The target is a DUF7768 domain-containing protein from Helicobacter.

Target sequence: MKTKLVYIASPYTAVFDALGARSDIKAYDKAYSIAKTLSERGVRKVRERNGGKDFFYIPLSPVNIFTQIYGSNPYINREEVMQSCLGVLKNCDEVFVLKSDWTQSSLGIKEEVAFATSLGIPVLWE

Starting minibinder sequence: MKFSDEEIERVLAMTDEELRRAIETNPREAWLVALVYQAALDAGGRPDRSKVREFVRRVERAKAQ

Folding the sequences together gives this model.
């Protein structure tokens, strides 16, 4: 059975911006929890595909990198974090875009989708 | 791209500042950090070393196919 790596595109900065989390420490904890929960939901959605016959899907969610490594200082890491995410994405076979209240307004997801498209990597929208 | 057990152990031992530097300056290490942290998420945040190594090897095999 062949294996596919699936990049999880889920909102991060867009959740923080919507909650005003960059300037409010209580809103930060809430935004972090939401972004993590959305990322985990994306992982579960991709794993649910593993009942099929053709592929075994391995989800990769770079939002965990952001929430564990860069969570308290989004200004220092913005371009470097995006380049790291795109580096992960280019190693993947598919992109899965998680549906959420912030997905369509996320500039990061727009950049990820554009990059995937430029490489011919399929983008599947939830 | 293949990673030694020593590279995996080094990532597991890194501080947040060391991780940030690795990601910002080293694409090879950035990829390994993503794999290690995904393995931690899959295990509920506390993977043992052998499970992280197993996950990295699984991804390596997938890329070689």
């Amino acid at each position: 059975m062949k294996t596919k790596l699936v990049y999880i595109a889920s909102p991060y900065t867009a959740v923080f911006d919507a909650l005003g989390a960059r300037s409010d420490i209580k809103a930060y904890d809430k935004a972090y929890s939401i972004a993590k929960t959305l990322s985990e939901r994306g992982v579960r959605k991709v794993r649910e595909r593993n009942g099929g016959k053709d592929f075994f899907y391995i989800p990769l969610s770079p939002v965990n990198i952001f929430t564990q490594i860069y969570g308290s200082n989004p200004y220092i890491n913005r371009e470097e974090v995006m380049q790291s995410c795109l580096g992960v994405l280019k190693n993947c076979d598919e992109v899965f875009v998680l549906k959420s209240d912030w997905t369509q307004s996320s500039l990061g997801i727009k950049e990820e989708v554009a990059f995937a498209t430029s490489l011919g990597i399929p983008v599947l929208w939830e | 791209m293949k990673f030694s057990d020593e590279e995996i152990e080094r990532v597991l031992a890194m501080t947040d500042e060391e991780l940030r530097r690795a990601i910002e300056t080293n694409p090879r290490e950035a990829w390994l950090v993503a794999l290690v942290y995904q393995a931690a998420l899959d295990a509920g945040g506390r993977p043992d070393r052998s499970k992280v190594r197993e996950f990295v090897r699984r991804v390596e095999r997938a890329k070689a196919q």

Every structure and binding outcome described here is computed rather than measured.

The first candidate changes the binder's isoleucine 23 to alanine and tryptophan 31 to phenylalanine. The prediction is reduced binding, so the starting design remains the baseline. Ile23, in helix 2, lies against the target's Ile69 and Tyr70, whereas Ala23 meets only Phe66. In helix 3, Phe31 keeps the tryptophan's contacts with target Leu5, Val88 and Asn91 but loses Leu60. Both replacements remove nonpolar surface, and their effects cannot be separated here.

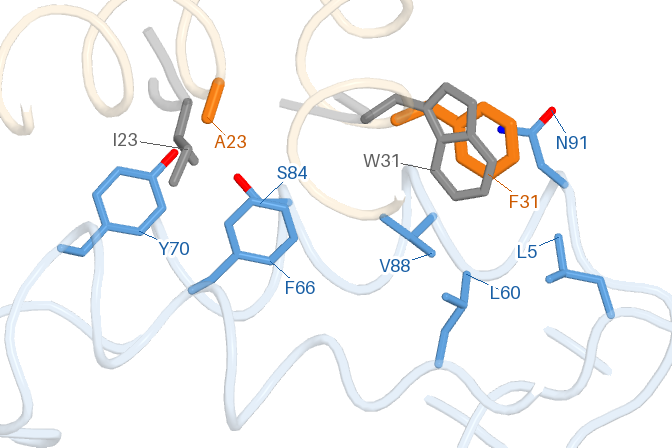
Isoleucine 23 to alanine and tryptophan 31 to phenylalanine, with old side chains gray, new ones orange, and target residues including Leu60, Phe66 and Tyr70 blue. Only one of the repeated predictions is pictured each time, with dashes for its possible hydrogen bonds; the text counts only contacts that most of the models share.

With aspartate 42 to leucine, predicted binding improves, and this candidate becomes the baseline. Asp42, in helix 3, forms a salt bridge with the target's Arg47. Leucine instead packs against that arginine and target Pro59, while the binder's Gln38 gains a hydrogen bond to target Asn64. Arginine has a hydrocarbon stem beneath its charged tip, and covering nonpolar surface here may be worth more than a charge pair that competes with water.

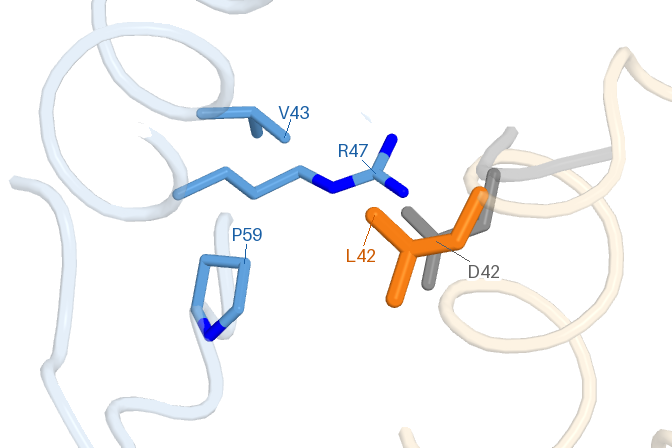
Aspartate 42 to leucine beside target Val43, Arg47 and Pro59.

The binder bearing alanine 34 to glutamate and lysine 63 to glutamate is predicted to hold the target far less well than the baseline. No reliable bound arrangement emerges. In the baseline, Ala34 grazes the target's nonpolar Ile65 and Val88, an unpromising setting for a charge. Lys63, in helix 4, rests on target Leu5 and Asn91 and hydrogen-bonds to the latter's backbone. Either glutamate could be responsible.

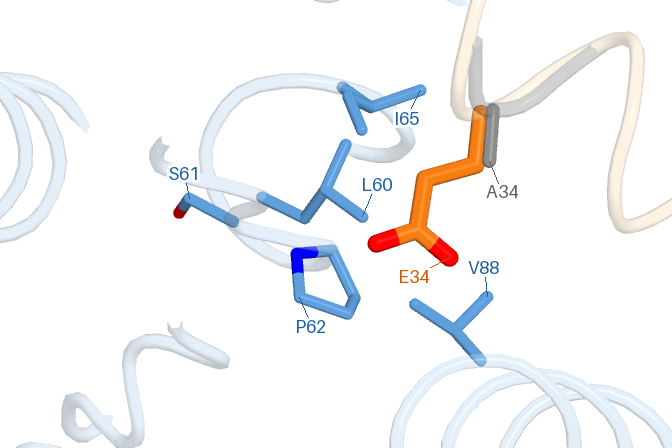
Alanine 34 to glutamate, overlaid on the earlier design's pose near target Leu60, Ile65 and Val88.

Another candidate takes leucine 19 to phenylalanine and isoleucine 23 to arginine. Predicted binding is greatly reduced, and the complex cannot be modelled with confidence. Baseline Leu19 touches the target's Ile69, and Ile23 sits against its Phe66, Ile69 and Tyr70. Arginine would bring a charge into this hydrophobic cluster, although the bulkier Phe19 may also interfere.

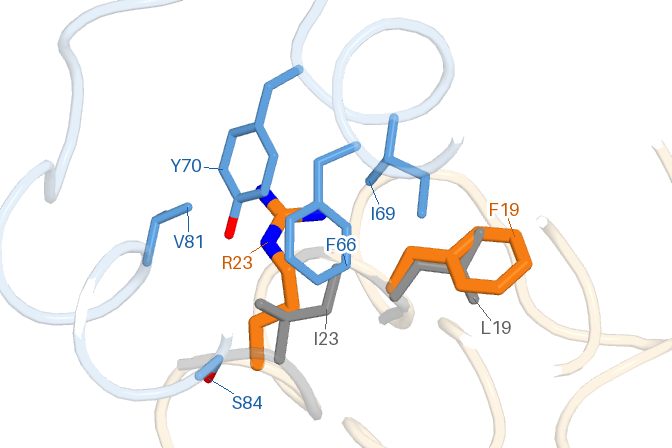
Leucine 19 to phenylalanine and isoleucine 23 to arginine, overlaid on the earlier design's pose near target Phe66, Ile69 and Tyr70.

For tyrosine 37 to phenylalanine with phenylalanine 55 to isoleucine, computed binding deteriorates sharply relative to the baseline. Tyr37 spans the target's Ile65 and Ile69, but Phe37 keeps only Ile65. In helix 4, Phe55 lies on Ile58 of a target strand, while Ile55 finds no lasting contact. Both new side chains are smaller, suggesting that reach matters as well as hydrophobicity.

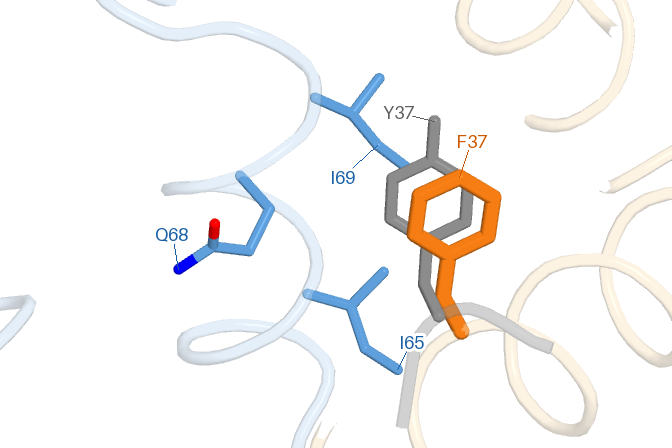
Tyrosine 37 to phenylalanine beside target Ile65, Gln68 and Ile69.

The binder bearing aspartate 16 to proline and alanine 34 to valine is expected to grip the target better than the baseline, and both replacements are carried forward. Valine turns alanine's glancing contacts with target Ile65 and Val88 into real packing, plausibly by filling spare room. Pro16, like the aspartate before it, only brushes target Ile69, so any contribution may come from stiffening helix 2. The gain belongs to the pair.

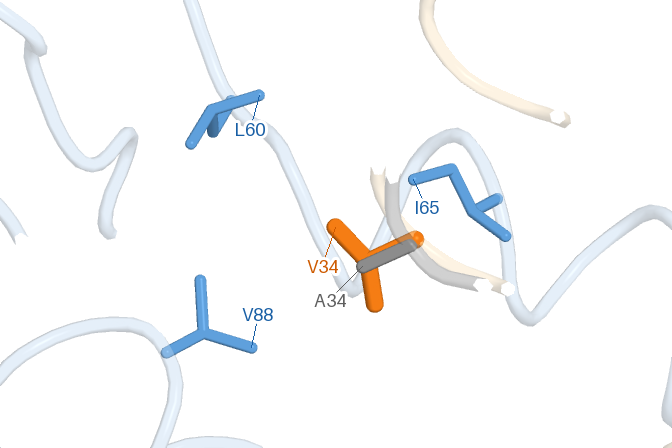
Alanine 34 to valine among target Leu60, Ile65 and Val88.

Isoleucine 23 to arginine is next combined with tyrosine 37 to glutamine. The forecast is much weaker binding, with no dependable model of the complex. Both original residues cover the target's Ile69, with Ile23 also on its Phe66 and Tyr70, and Tyr37 on its Ile65. Polar side chains probably suit this surface poorly. Arg23 has now accompanied two such outcomes, though never alone.

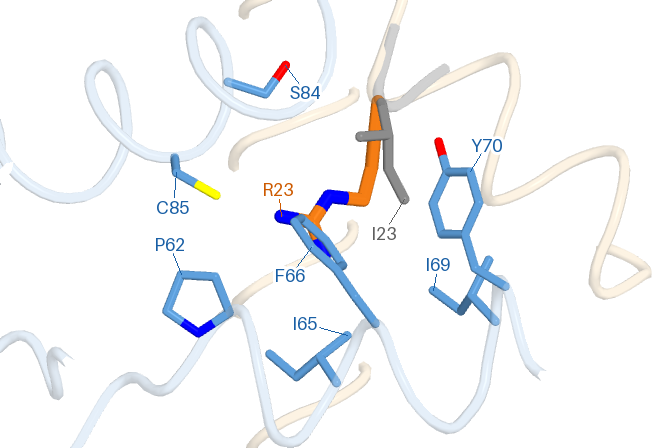
Isoleucine 23 to arginine, overlaid on the earlier design's pose near target Phe66, Ile69 and Tyr70.

With lysine 63 to tyrosine, predicted binding falls far below the baseline, and the binder's placement becomes uncertain. This single replacement isolates the position. Lysine can lay its flexible chain along the target's Leu5 and Asn91 while donating a hydrogen bond to the Asn91 backbone. A rigid ring presumably cannot reproduce that combination.

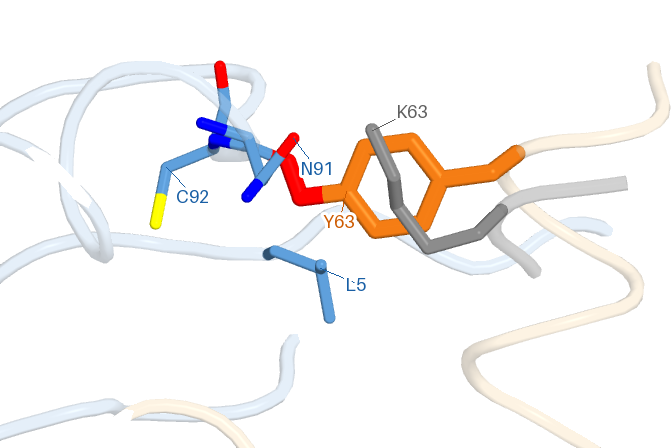
Lysine 63 to tyrosine beside target Leu5, Asn91 and Cys92.

The binder bearing isoleucine 23 to leucine and leucine 35 to methionine is modelled as binding far worse than the baseline. Leu23 retains all of isoleucine's partners, but Met35 loses leucine's steady contact with target Leu60. The binder's Glu24 also loses its hydrogen bond to target Asn77 and sits close to the like charge of target Glu80. These conservative replacements appear to disturb the fit beyond their own positions.

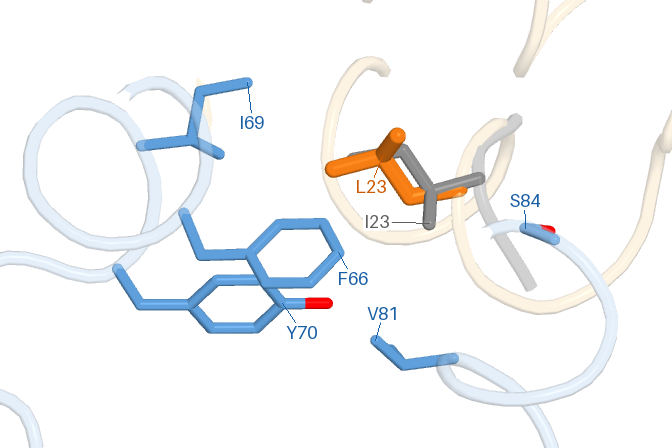
Isoleucine 23 to leucine beside target Phe66, Ile69 and Tyr70.

Changing alanine 62 to glycine is predicted to reduce binding. The alanine methyl group, on helix 4, rests on the target's Thr3, which glycine scarcely reaches. The binder's Arg58 and Lys63 also lose packing against target Ile58 and Asn91, respectively. Since glycine makes helices more flexible, the cost may include a general loosening of this segment.

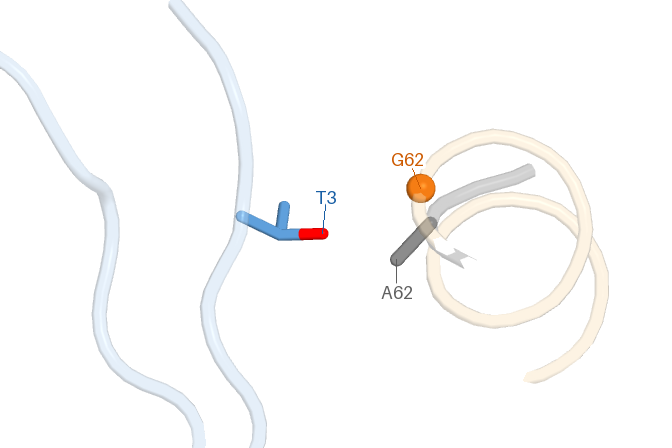
Alanine 62 to glycine beside target Thr3.

For leucine 35 to phenylalanine with leucine 42 to methionine, expected binding deteriorates greatly. Phe35 still meets target Leu60, and Met42 keeps target Arg47 while adding Pro59, so the local contacts do not explain the result. Farther away, the binder's Glu24 loses its hold on target Asn77 and faces the negative charge of Glu80, which may reflect a shift in how the binder sits.

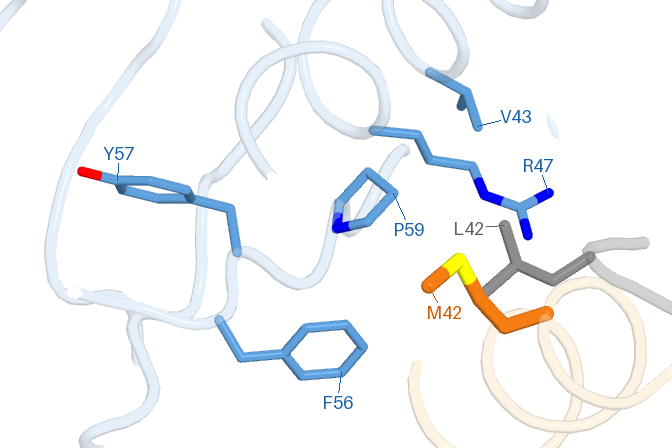
Leucine 42 to methionine beside target Val43, Arg47 and Pro59.

The binder bearing isoleucine 23 to tryptophan and glutamate 24 to histidine is predicted to attach far more weakly than the baseline. Trp23 keeps target Phe66 and reaches Pro62, Val81, Ser84 and Cys85, but abandons Ile69 and Tyr70. His24 trades glutamate's hydrogen bonds to target Tyr70 and Asn77 for one to Glu80. The new contacts apparently fail to compensate for leaving the patch around Tyr70.

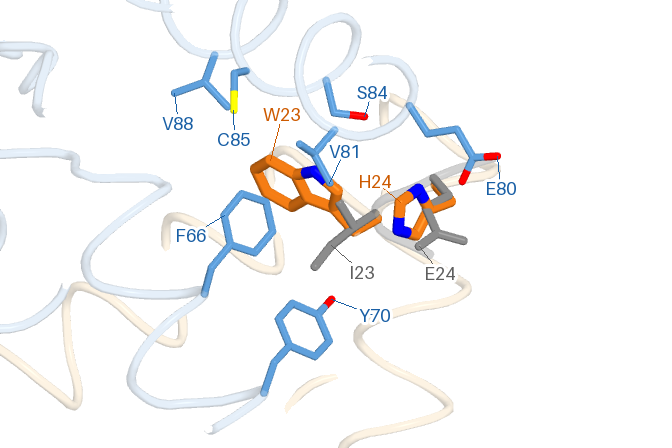
Isoleucine 23 to tryptophan and glutamate 24 to histidine near target Phe66, Tyr70, Glu80 and Val81.

A further candidate changes leucine 42 to glutamate and lysine 63 to glycine. The calculation points to a large loss of binding. Glu42 restores a salt bridge to target Arg47 in place of leucine's packing, while Gly63 gives up target Leu5 and Asn91 entirely. The binder's Gln38 also loses its hydrogen bond to the target's Ser61 backbone. Earlier single replacements at 42 and 63 make both changes plausible contributors.

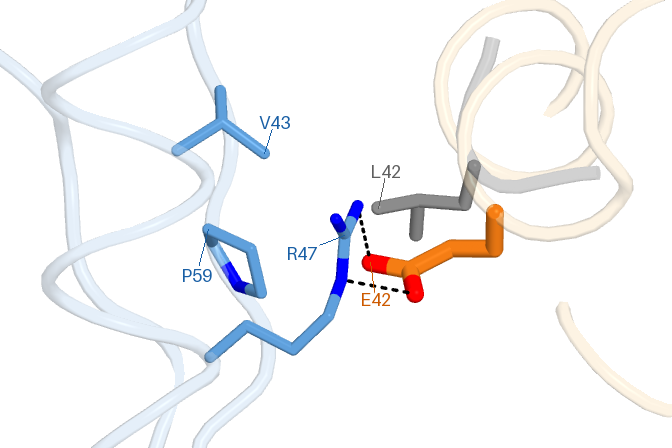
Leucine 42 to glutamate beside target Val43, Arg47 and Pro59.

With glutamate 24 to glycine and leucine 41 to valine, predicted binding declines from the baseline. Glycine forfeits the hydrogen bonds to target Tyr70 and Asn77. Leu41, in helix 3, packs against the target's Asn64 and Ile65, which the shorter valine only skims. Each replacement withdraws a side chain from the interface, a likely source of the loss.

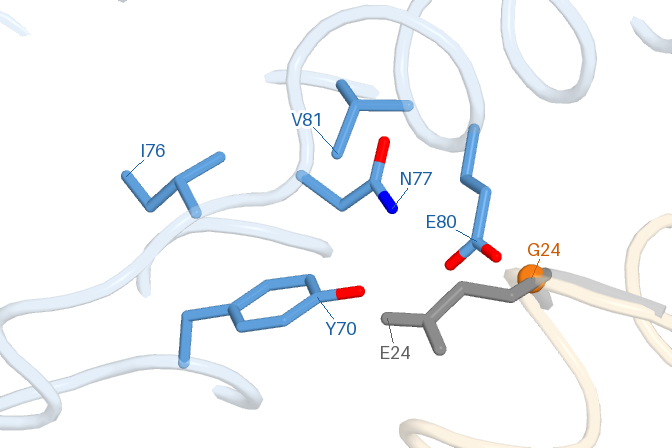
Glutamate 24 to glycine near target Tyr70, Asn77 and Glu80.

The binder bearing glutamate 24 to glutamine and arginine 58 to lysine is expected to bind far less tightly than the baseline. Gln24 keeps the hydrogen bond to target Tyr70 but loses Asn77. Lys58 lies on target Phe56 and Ile58 just as arginine does. The missing Asn77 bond may matter, but these modest contact changes do not account for so large a drop.

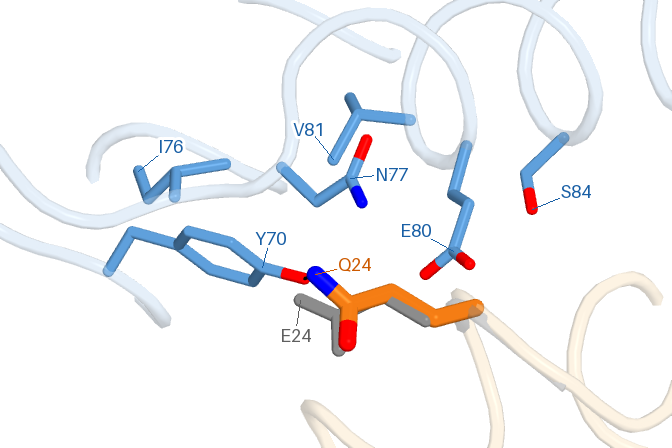
Glutamate 24 to glutamine near target Tyr70, Asn77 and Glu80.

Leucine 42 to methionine, taken alone, leaves predicted binding about the same, and the baseline keeps leucine. Methionine retains target Arg47 and adds Val43 and Pro59 without evident benefit. The site seems to accept either nonpolar side chain. This also points to Phe35, alone or in combination, as the cause of the earlier loss involving Met42.

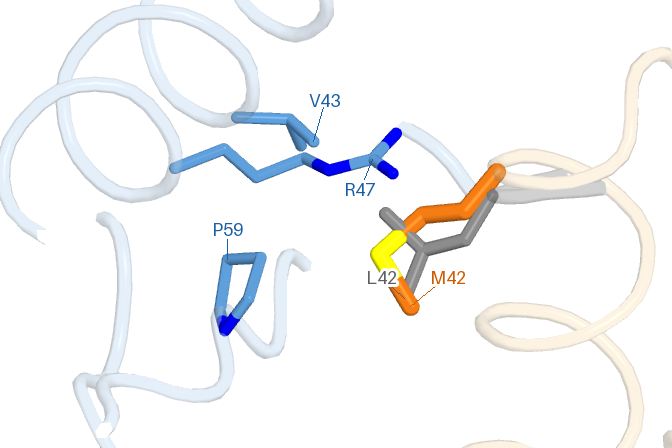
Leucine 42 to methionine against target Val43, Arg47 and Pro59.

For arginine 20 to glutamine with tryptophan 31 to phenylalanine, computed binding improves, and the pair enters the baseline. Gln20 keeps arginine's packing on target Tyr70 and adds hydrogen bonds, one to the backbone of target Ile69 and one through its own backbone to Tyr70. Phe31 holds target Val88 and Asn91 but releases Leu60. The new bonds offer a plausible explanation, though neither replacement is isolated. Phenylalanine is tolerated in this setting, which casts suspicion on Ala23 in the first candidate.

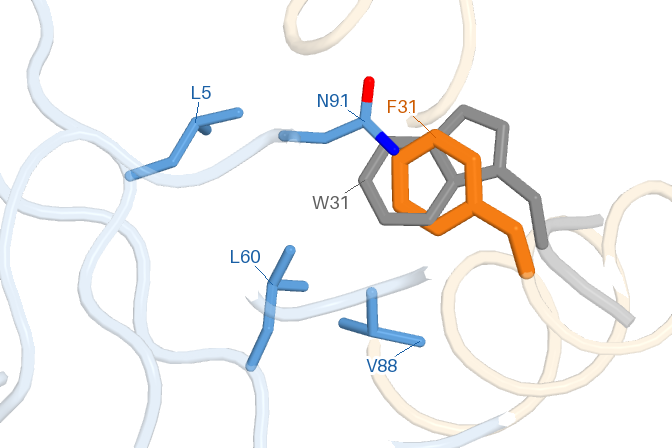
Tryptophan 31 to phenylalanine among target Leu5, Leu60, Val88 and Asn91.

The binder bearing phenylalanine 31 to lysine and leucine 41 to asparagine is predicted to hold the target far worse than the baseline, with no trustworthy bound structure. Baseline Phe31 covers the target's Val88 and Asn91, and Leu41 its Ile65 and Gln68. Charged or polar groups at these sites would probably shed water without finding adequate partners.

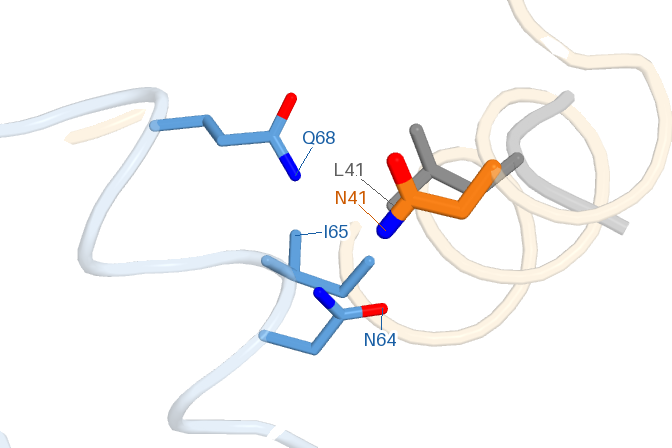
Leucine 41 to asparagine, overlaid on the earlier design's pose near target Asn64, Ile65 and Gln68.

The best design overall carries aspartate 16 to proline, arginine 20 to glutamine, tryptophan 31 to phenylalanine, alanine 34 to valine and aspartate 42 to leucine. Its interface is modelled with confidence, and its predicted binding is far better than that of the starting design.

Final sequence: MKFSDEEIERVLAMTPEELQRAIETNPREAFLVVLVYQAALLAGGRPDRSKVREFVRRVERAKAQ

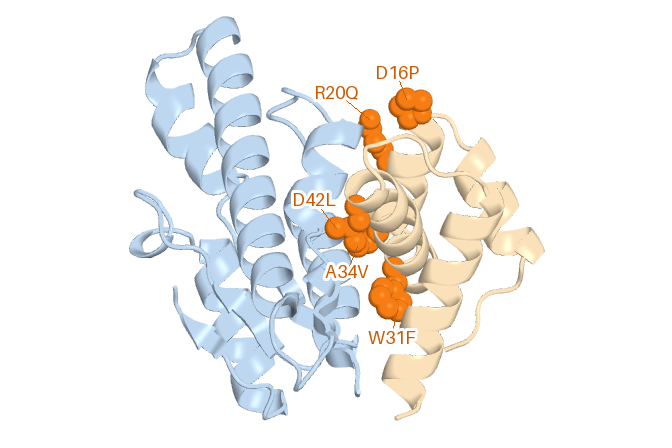
The whole final complex, with the target pale blue, the binder pale orange and side chains that differ from the start as orange spheres.

For this target, the predictions favor closely fitted nonpolar side chains supported by specific hydrogen bonds. On binder helix 2, Leu19 and Ile23 cover the target patch formed by Phe66, Ile69 and Tyr70. Gln20 bonds to the backbone of that patch, and Glu24 to target Tyr70 and Asn77.

On helix 3, the favored residues are an aromatic at 31 and a compact valine at 34 against target Val88, leucine at 35 against Leu60, and Tyr37 and Leu41 against Ile65. The binder's Gln38, never replaced, bonds to target Ser61 and Asn64. Position 42 is predicted to do better with leucine or methionine than with an acid, despite the adjacent target Arg47. On helix 4, Phe55, Arg58, Val59 and Ala62 lie along the target's strands, and Lys63 both packs against and bonds to target Asn91.

The predictions argue against replacing Lys63 or trimming Ala62 to glycine. Less directly, because the evidence comes from paired replacements, they discourage charged or polar residues at 23, 31, 34 and 41, changes of size at 23, 35 and 55, and loss of the bond between binder Glu24 and target Asn77.